Substitutions in an antibody Fv directed at virulence protein msgA

The target was virulence protein msgA from Enterobacteriaceae, represented by a sequence that may be a single domain of the protein: MFVELVYDKRNVDGLVGAREIILAELTKRVHQIFPDAEVRVKPMQANGLNSDASKSDREKLNRMLEEMFEDANMWLVND

The site combined strand, helix and loop residues, with hydrophobic side chains lying close to an acidic stretch of helix. The binder was an antibody Fv, and the series of variants began from this design: VH: QVQLVQSGAEVKKPGASVKVSCKAFGYIFFFGYIHWVRQAPGQGLEWVGWIEAFFGRTNYAQKFQGRVTMTRDTSISTAYMELSRLRSDDTAVYYCARSLSRRGGIDIWGQGTMVTVSS VL: DIQMTQSPSSVSASVGDRVTIACRASESISNKLNWYQQRPGKAPQLLIYAASSLQSGVPSRFSGSGSGTDFTLTINSLQPEDFATYYCQQSYRDHSTFGGGTKLEIK

Modelled complex:
């Protein structure tokens, strides 16, 4: 299984190390539900989630992403 | 400074549409929710809906289903609310406001946009 | 949608008084109840989130309590700047709702 978060890099232009911070947090959270998943992040000019996960597993990933984003002030340090 | 800056006051005739903008500053826009809340003159706060910034998912109050559209453009950190088929009782101040979590408090509010609907 | 009922709709009090405002939800909302202050001509400001958590920069004379369906906002030692309207709001469901408001007038 792979999980790739595509995010709009224009929203993080002023945040040093944004890619690495986002990757670290995403990897931690994905591995809590799919320990063997390959996790990637891709700064682009769009937002999205790419995965070969099944429909039901994508629903789990979407719920995890909602929780991750709700907690952004806790894990997105140094912007 | 974290802030939300809204577009200016609008005067509309019944049956028209209005689109209000809300530009975010000082935080990463694609993390969080933009709520729209309106207040008619002398009245209380009325929740219109929210847009989740990352995917653009929306939730609208039942009263506004079919008349409101919320969008955002992450490239310019801006949210929009469009209200169609305006009536005189849509006259209100429209606030955009941020929450960082879906179930959390709404901690940053825009200055409000007065929308007046009159014949 | 979850109905939020505030009481009283208005209250008159003197500087230094203790004021309590009630908010009731039509179904359990756990602790997902927020309180806002709106001064005349201004945007609302968050006071309390998660029923009892004080927002940064809010004076300690404000406190919130309750869970489930019954919630209160308490202002100890009322100050002149506390003349405002207060709203509760549930953030438990995706379709959020506000209470009708409580106007606090200073005698």
């Amino acid at each position: 299984m792979f999980v790739e978060l595509v995010y709009d890099k224009r929203n993080v232009d002023g945040l040093v190390g944004a890619r690495e911070i986002i990757l670290a947090e995403l990897t931690k959270r994905v591995h809590q539900i799919f320990p063997d998943a390959e996790v990637r992040v891709k700064p682009m000019q769009a937002n999205g989630l790419n995965s070969d996960a099944s429909k039901s597993d994508r629903e789990k990933l979407n719920r995890m992403l909602e929780e991750m984003f709700e907690d952004a002030n806790m894990w997105l340090v140094n912007d | 400074q974290v802030q939300l800056v809204q577009s200016g006051a609008e005067v509309k005739k019944p049956g028209a549409s209005v689109k209000v903008s809300c530009k975010a500053f000082g935080y990463i826009f694609f993390f969080g929710y933009i709520h729209w809340v309106r207040q008619a003159p002398g009245q209380g706060l009325e929740w219109v809906g929210w847009i989740e910034a990352f995917f653009g998912r929306t939730n609208y109050a039942q009263k506004f289903q079919g008349r409101v559209t919320m969008t955002r453009d992450t490239s310019i950190s801006t949210a929009y609310m469009e209200l169609s088929r305006l009536r005189s009782d849509d006259t209100a101040v429209y606030y955009c406001a941020r929450s960082l979590s879906r179930r959390g408090g709404i901690d940053i509010w825009g200055q409000g946009t007065m929308v007046t609907v009159s014949s | 949608d979850i109905q939020m009922t505030q009481s009283p709709s208005s209250v008159s009090a003197s500087v230094g008084d203790r004021v309590t405002i009630a908010c009731r939800a039509s179904e359990s909302i756990s602790n997902k109840l927020n309180w806002y202050q709106q001064r005349p001509g201004k945007a609302p400001q968050l006071l309390i989130y998660a029923a009892s958590s004080l927002q940064s920069g809010v004076p300690s004379r404000f406190s919130g309590s309750g869970s489930g369906t019954d919630f209160t906002l308490t202002i100890n030692s009322l100050q002149p700047e506390d003349f405002a309207t207060y709203y509760c709001q549930q953030s438990y469901r995706d379709h959020s709702t506000f209470g009708g408001g409580t106007k606090l007038e200073i005698k």

Nothing was measured: all structures were modelled, and every effect on binding was a computational judgement of the predicted interface. Binder residues carry the prefix H: or L: for the heavy or light chain, target residues have no prefix, and numbering is sequential along each chain. Each round made one substitution in the template, meaning the best design up to that point.

In the starting model, the contacts came from the heavy chain. In CDR-H1, H:I28 and H:F30 lay against N11 and V12, and H:F31 against the region from F69 to L76. CDR-H2 placed H:F54 and H:F55 across strand and helix residues, while CDR-H3 faced E66, E70 and N73. Framework residues H:T74, H:S75 and H:S77 together reached D8, R10 and N11.

In round 1, the substitution was H:F54S, and its predicted effect was to reduce binding greatly. The CDR-H2 phenylalanine had rested against L5, Y7, N47 and F69, with a backbone hydrogen bond to N47. The serine variant could not be placed reliably on the target. A small polar side chain presumably could not cover this largely hydrophobic surface, and H:F54 was retained.

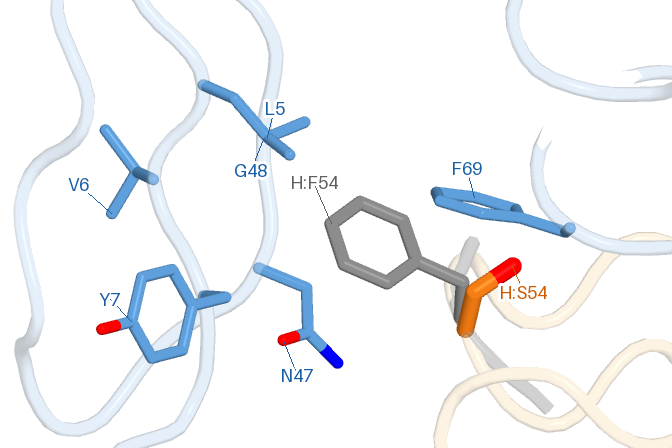
H:F54S laid onto the template's pose, with the old side chain in gray, the new one in orange, and target residues including L5, Y7, N47 and F69 in blue. Dashes in these pictures mark polar contacts in a single prediction; the description keeps to bonds found in a majority of the models.

In round 2, the binder bearing H:F30Y was predicted to hold the target far less well than the template. In CDR-H1, H:F30 had contacted Y7, D8, N11 and V12 and formed a backbone hydrogen bond to N11. With tyrosine, the binding arrangement became uncertain. The two residues differ only by a hydroxyl, which suggested that the site had little room for extra length or no partner for a buried polar group. The template was unchanged.

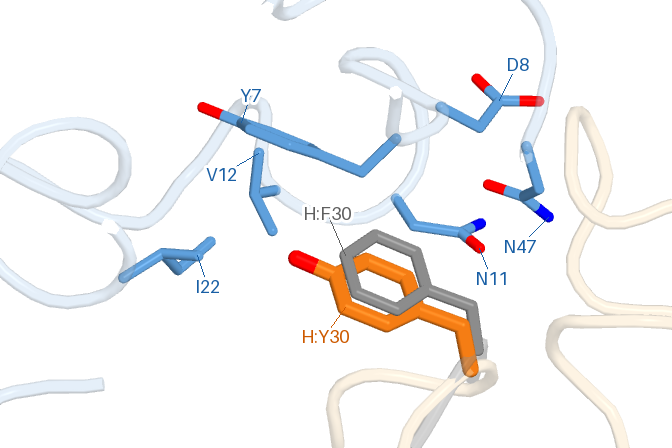
H:F30Y laid onto the template's pose, near target residues Y7, D8, N11 and V12.

In round 3, the H:S101N variant's predicted affinity stayed about level with that of the template. The CDR-H3 serine had lain against E70. Asparagine kept that contact and added a hydrogen bond to E70, while elsewhere H:F55 lost contact with L65. The changes may have offset each other, or the new bond may have been worth little in competition with water. The substitution was not adopted.

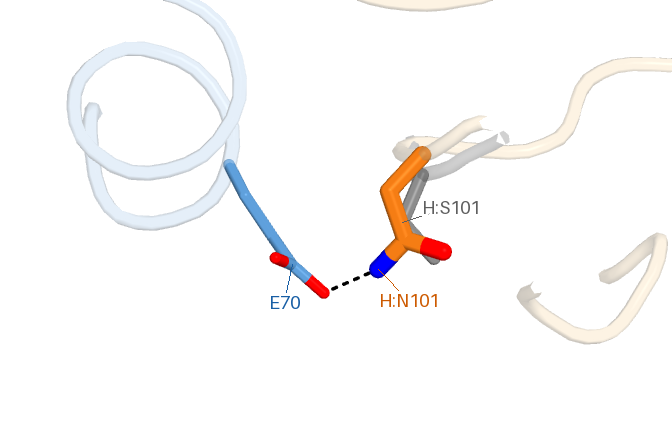
H:S101N beside target residue E70, with the old binder laid onto the new pose.

Round 4 introduced H:F54H, which sharply lowered computed binding. The contacts of phenylalanine with L5, Y7, N47 and F69 gave way to a complex with no dependable geometry. Histidine retains a flat aromatic ring but is smaller and more polar, so ring shape alone appeared insufficient for this surface. H:F54 stayed.

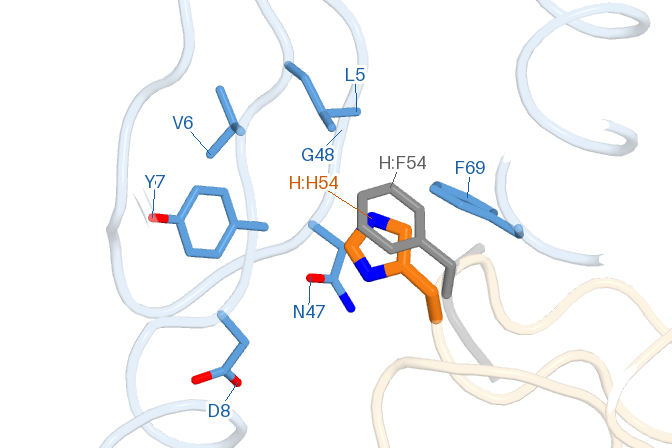
H:F54H laid onto the template's pose, among target residues L5, Y7, N47 and F69.

In round 5, the binder carrying H:S101K was predicted to bind far better than the template. Lysine lay against E70, as serine had, so the contacts alone did not explain the gain. A positive charge near the acidic E66, E70 and D71 plausibly supplied electrostatic attraction, although the lysine formed no salt bridge in the model. This variant became the template.

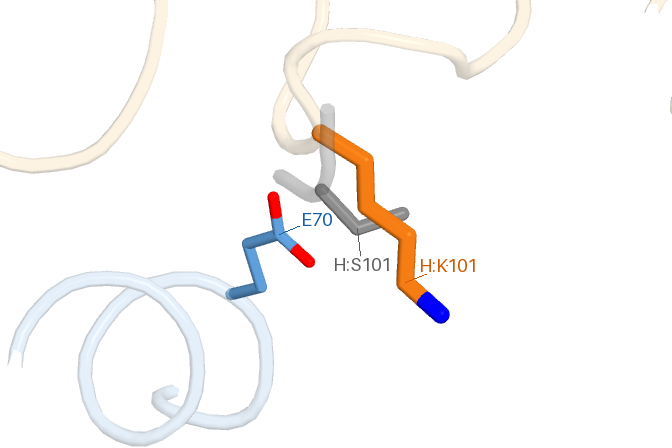
H:S101K beside target residue E70.

In round 6, the H:L100Q variant's expected affinity rose above the template's. In the template, this CDR-H3 leucine only grazed E70, whereas glutamine formed a hydrogen bond to the backbone of F69. Nearby, H:R102 gained packing against E66. An amide probably suited this polar part of the site better than a hydrophobic side chain with little to lie against. H:L100Q was carried forward together with H:S101K.

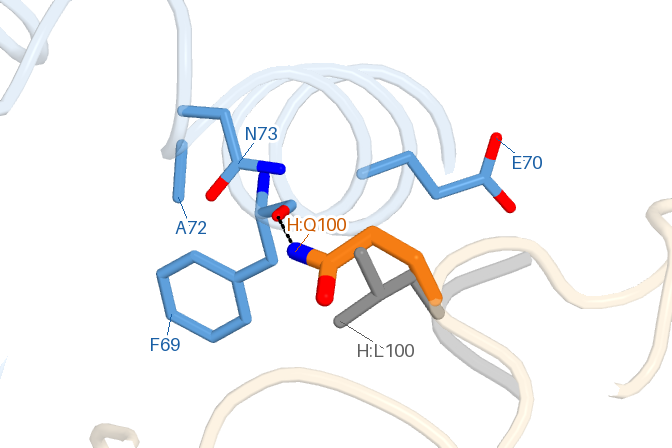
H:L100Q with target residues F69, E70, A72 and N73.

Round 7 tested H:F55S, whose modelled effect was a large reduction in binding. This CDR-H2 phenylalanine had covered strand residues G48 and L49 and helix residue L65, and no trustworthy placement emerged for the serine variant. Glycine leaves the backbone accessible to a flat ring, and leucines offer nonpolar contact, so serine probably gave up useful packing. The template kept H:F55.

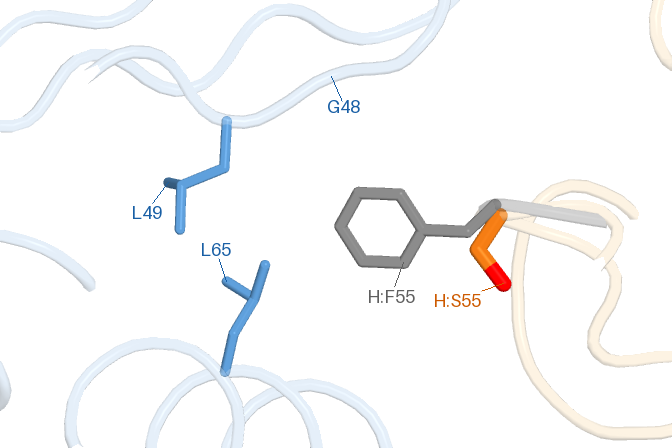
H:F55S laid onto the template's pose, beside target residues G48, L49 and L65.

In round 8, the binder with H:F30W was predicted to attach less well than the template. Tryptophan preserved the contacts with Y7, N11 and V12 and reached further, to I22 and F69, but lost both the contact with D8 and the backbone hydrogen bond to N11. The bulkier ring may have shifted the loop away from its preferred position, at a cost that the added reach did not repay. It was set aside.

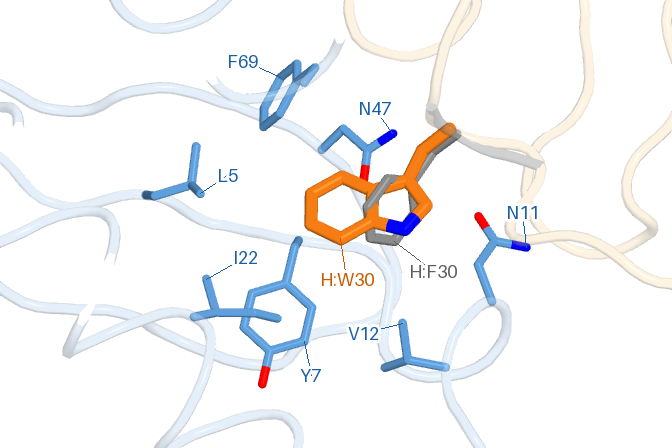
H:F30W among target residues Y7, N11, V12, I22 and F69.

In round 9, the H:F30M variant's computed affinity exceeded that of the template. Methionine lay against Y7 and N11 and kept the backbone hydrogen bond to N11. The contacts with D8 and V12 disappeared, as did the backbone hydrogen bond between H:F54 and N47, so the contacts offered no direct explanation. Taken with the tyrosine and tryptophan results, the outcome suggested a confined space that accommodated a slender, flexible hydrophobic chain more easily than a ring. H:F30M joined H:L100Q and H:S101K in the template.

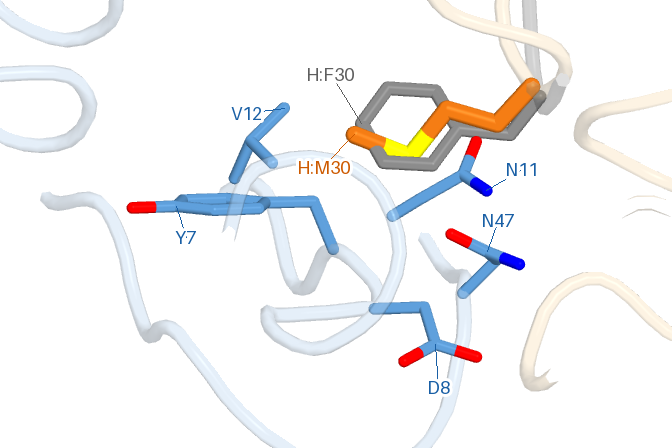
H:F30M with target residues Y7, D8, N11, V12 and N47.

Round 10 examined H:F54T, which cut predicted binding severely. In the current template, H:F54 touched G48 as well as L5, Y7, N47 and F69. With threonine, the position of the binder on the target was unresolved. Its methyl group adds some nonpolar character relative to serine, but the short, branched side chain was probably unable to span the strands and the helix. The template stood.

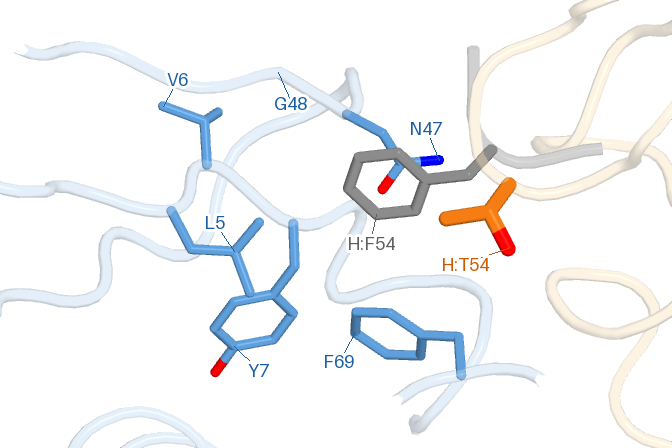
H:F54T with target residues L5, Y7, N47, G48 and F69.

In round 11, the binder bearing H:K101N was expected to bind more weakly than the template. Both side chains lay against E70, and the variant even gained contacts elsewhere, between H:I28 and N11 and between H:M30 and D8. Asparagine had thus matched serine in round 3 and fallen short of lysine here. Both observations fitted the idea that positive charge mattered more than simply touching E70. H:K101 was retained.

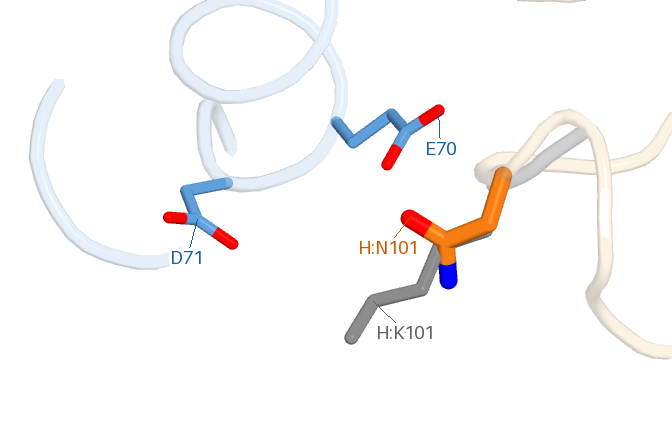
H:K101N beside target residues E70 and D71.

In round 12, the H:F54L variant's predicted affinity sank far below the template's. Where phenylalanine had spanned L5, Y7, N47, G48 and F69, leucine yielded no credible model of the complex. Since leucine is nonpolar, hydrophobicity alone did not seem to be enough. Considered alongside serine, histidine and threonine, it pointed to a need for size, flatness and nonpolar character together. H:F54 remained.

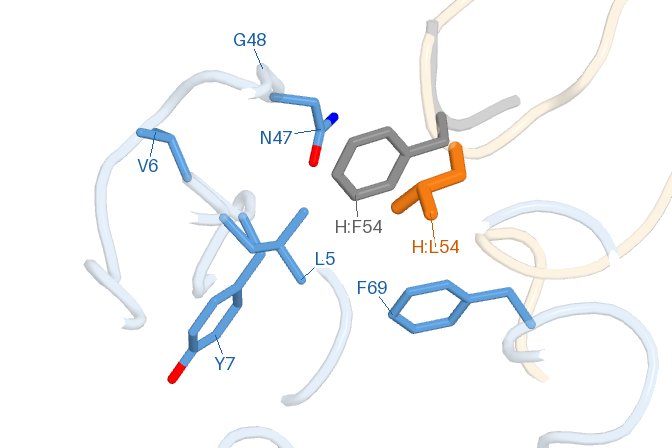
H:F54L with target residues L5, Y7, N47, G48 and F69.

Round 13 made the substitution H:F31M, and its computed effect was to weaken binding greatly. At this CDR-H1 position, methionine touched the same residues as phenylalanine had: F69, A72, W75 and L76. The hydrogen bonds elsewhere were rearranged. H:F54 regained its backbone bond to N47 and H:Q100 bonded to N73, while H:T74 lost its bond to N47 and H:S75 its backbone bond to D8. These exchanges did not clearly account for so large a drop. A rigid ring may have fitted against the aromatic F69 and W75 more closely than a flexible chain could. The substitution was not kept.

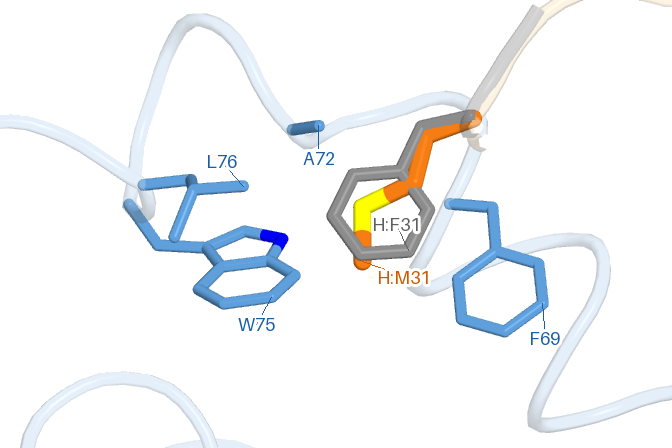
H:F31M with target residues F69, A72, W75 and L76.

In round 14, the binder carrying H:Q100E was predicted to bind about as well as the template. In the template's model, H:Q100 no longer showed its hydrogen bond to F69 and merely brushed E70. Glutamate made similarly marginal contact with E70 and N73, and H:Y33 gained a hydrogen bond to E70. Tolerance of a negative charge suggested a peripheral position, where the advantage over leucine may have owed more to polarity than to any particular bond. The template kept H:Q100.

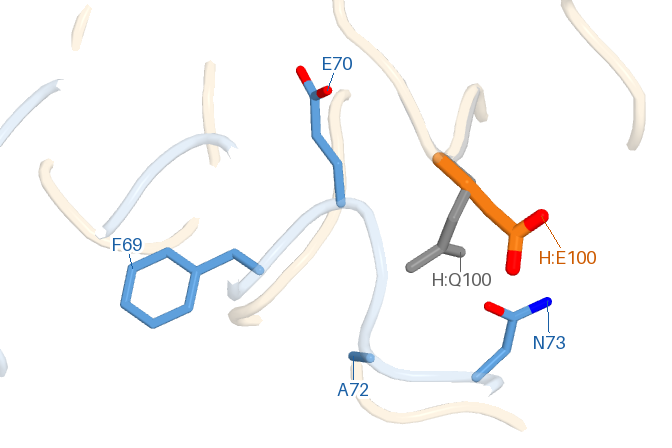
H:Q100E with target residues F69, E70, A72 and N73.

In round 15, the H:F31G variant's modelled affinity fell far beneath that of the template. Packing against F69, A72, W75 and L76 shrank to a glancing contact with F69. H:M30 now reached F69 but lost its backbone hydrogen bond to N11, and H:F54 parted from Y7 and G48. H:Y33 gained contact with E66 and a hydrogen bond to E70. Removing the ring apparently both uncovered the hydrophobic patch and unsettled neighbouring residues, and H:F31 was retained.

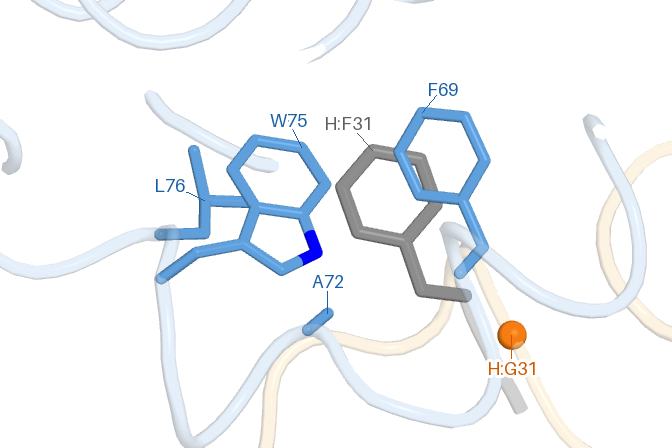
H:F31G with target residues F69, A72, W75 and L76.

Round 16 introduced H:F31D, which greatly reduced predicted binding. Aspartate still met F69 and A72 but did not reach W75 or L76. H:M30 and H:Y33 changed contacts as they had with glycine, H:F54 lost G48, and H:T74 lost its hydrogen bond to N47. A short, charged side chain was probably costly to bury on a hydrophobic patch, particularly beside an acidic helix. The template was unchanged.

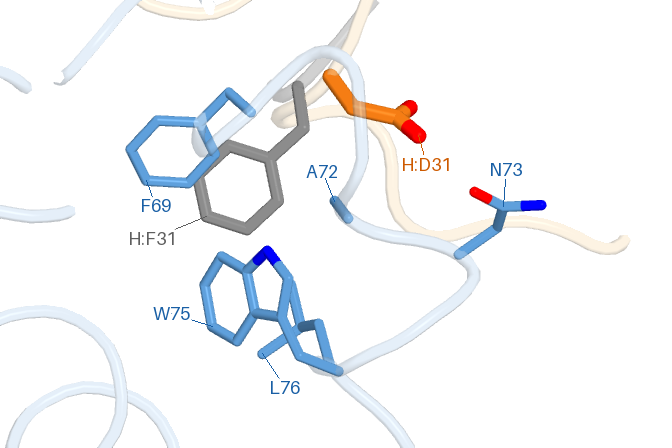
H:F31D with target residues F69, A72, N73, W75 and L76.

The best design overall was the template established in round 9, which combined H:F30M, H:L100Q and H:S101K. It was predicted to bind far better than the starting design, and its interface was modelled with confidence. Its sequence was: VH: QVQLVQSGAEVKKPGASVKVSCKAFGYIFMFGYIHWVRQAPGQGLEWVGWIEAFFGRTNYAQKFQGRVTMTRDTSISTAYMELSRLRSDDTAVYYCARSQKRRGGIDIWGQGTMVTVSS VL: DIQMTQSPSSVSASVGDRVTIACRASESISNKLNWYQQRPGKAPQLLIYAASSLQSGVPSRFSGSGSGTDFTLTINSLQPEDFATYYCQQSYRDHSTFGGGTKLEIK

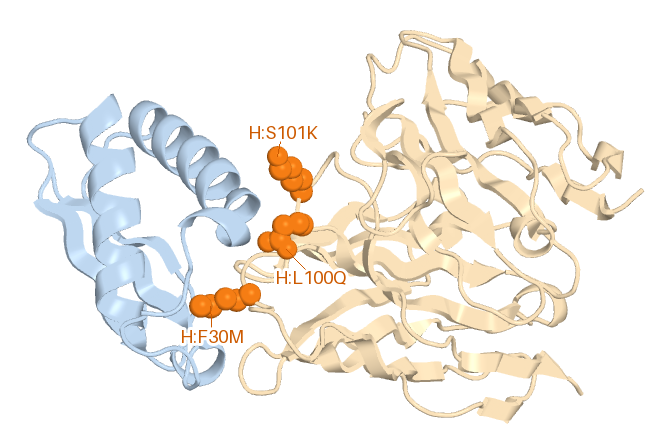
The whole final complex, with the target in pale blue, the binder in pale orange, and the side chains that differ from the start as orange spheres.

Taken together, the predictions favored an interface carried by phenylalanines: H:F31 against F69, A72, W75 and L76, H:F54 across L5, Y7, N47, G48 and F69, and H:F55 over G48 and L49. Every replacement tried at these positions caused a large predicted loss, including the hydrophobic H:F31M and H:F54L, although only serine was tried in place of H:F55. Around this core, H:R102 formed a salt bridge with E66, and the framework made hydrogen bonds to D8, N11 and N47, but those binder residues were not varied.

At the other positions tested, the predictions favored a slim, flexible hydrophobic residue, H:M30, against Y7 and N11, and a positive one, H:K101, beside E70. They also preferred a polar residue at the edge of the site, where H:Q100 and H:E100 served about equally. The choices to avoid were rings larger than phenylalanine in place of H:M30, short neutral residues in place of H:K101, and smaller, polar or non-aromatic side chains in place of the core phenylalanines.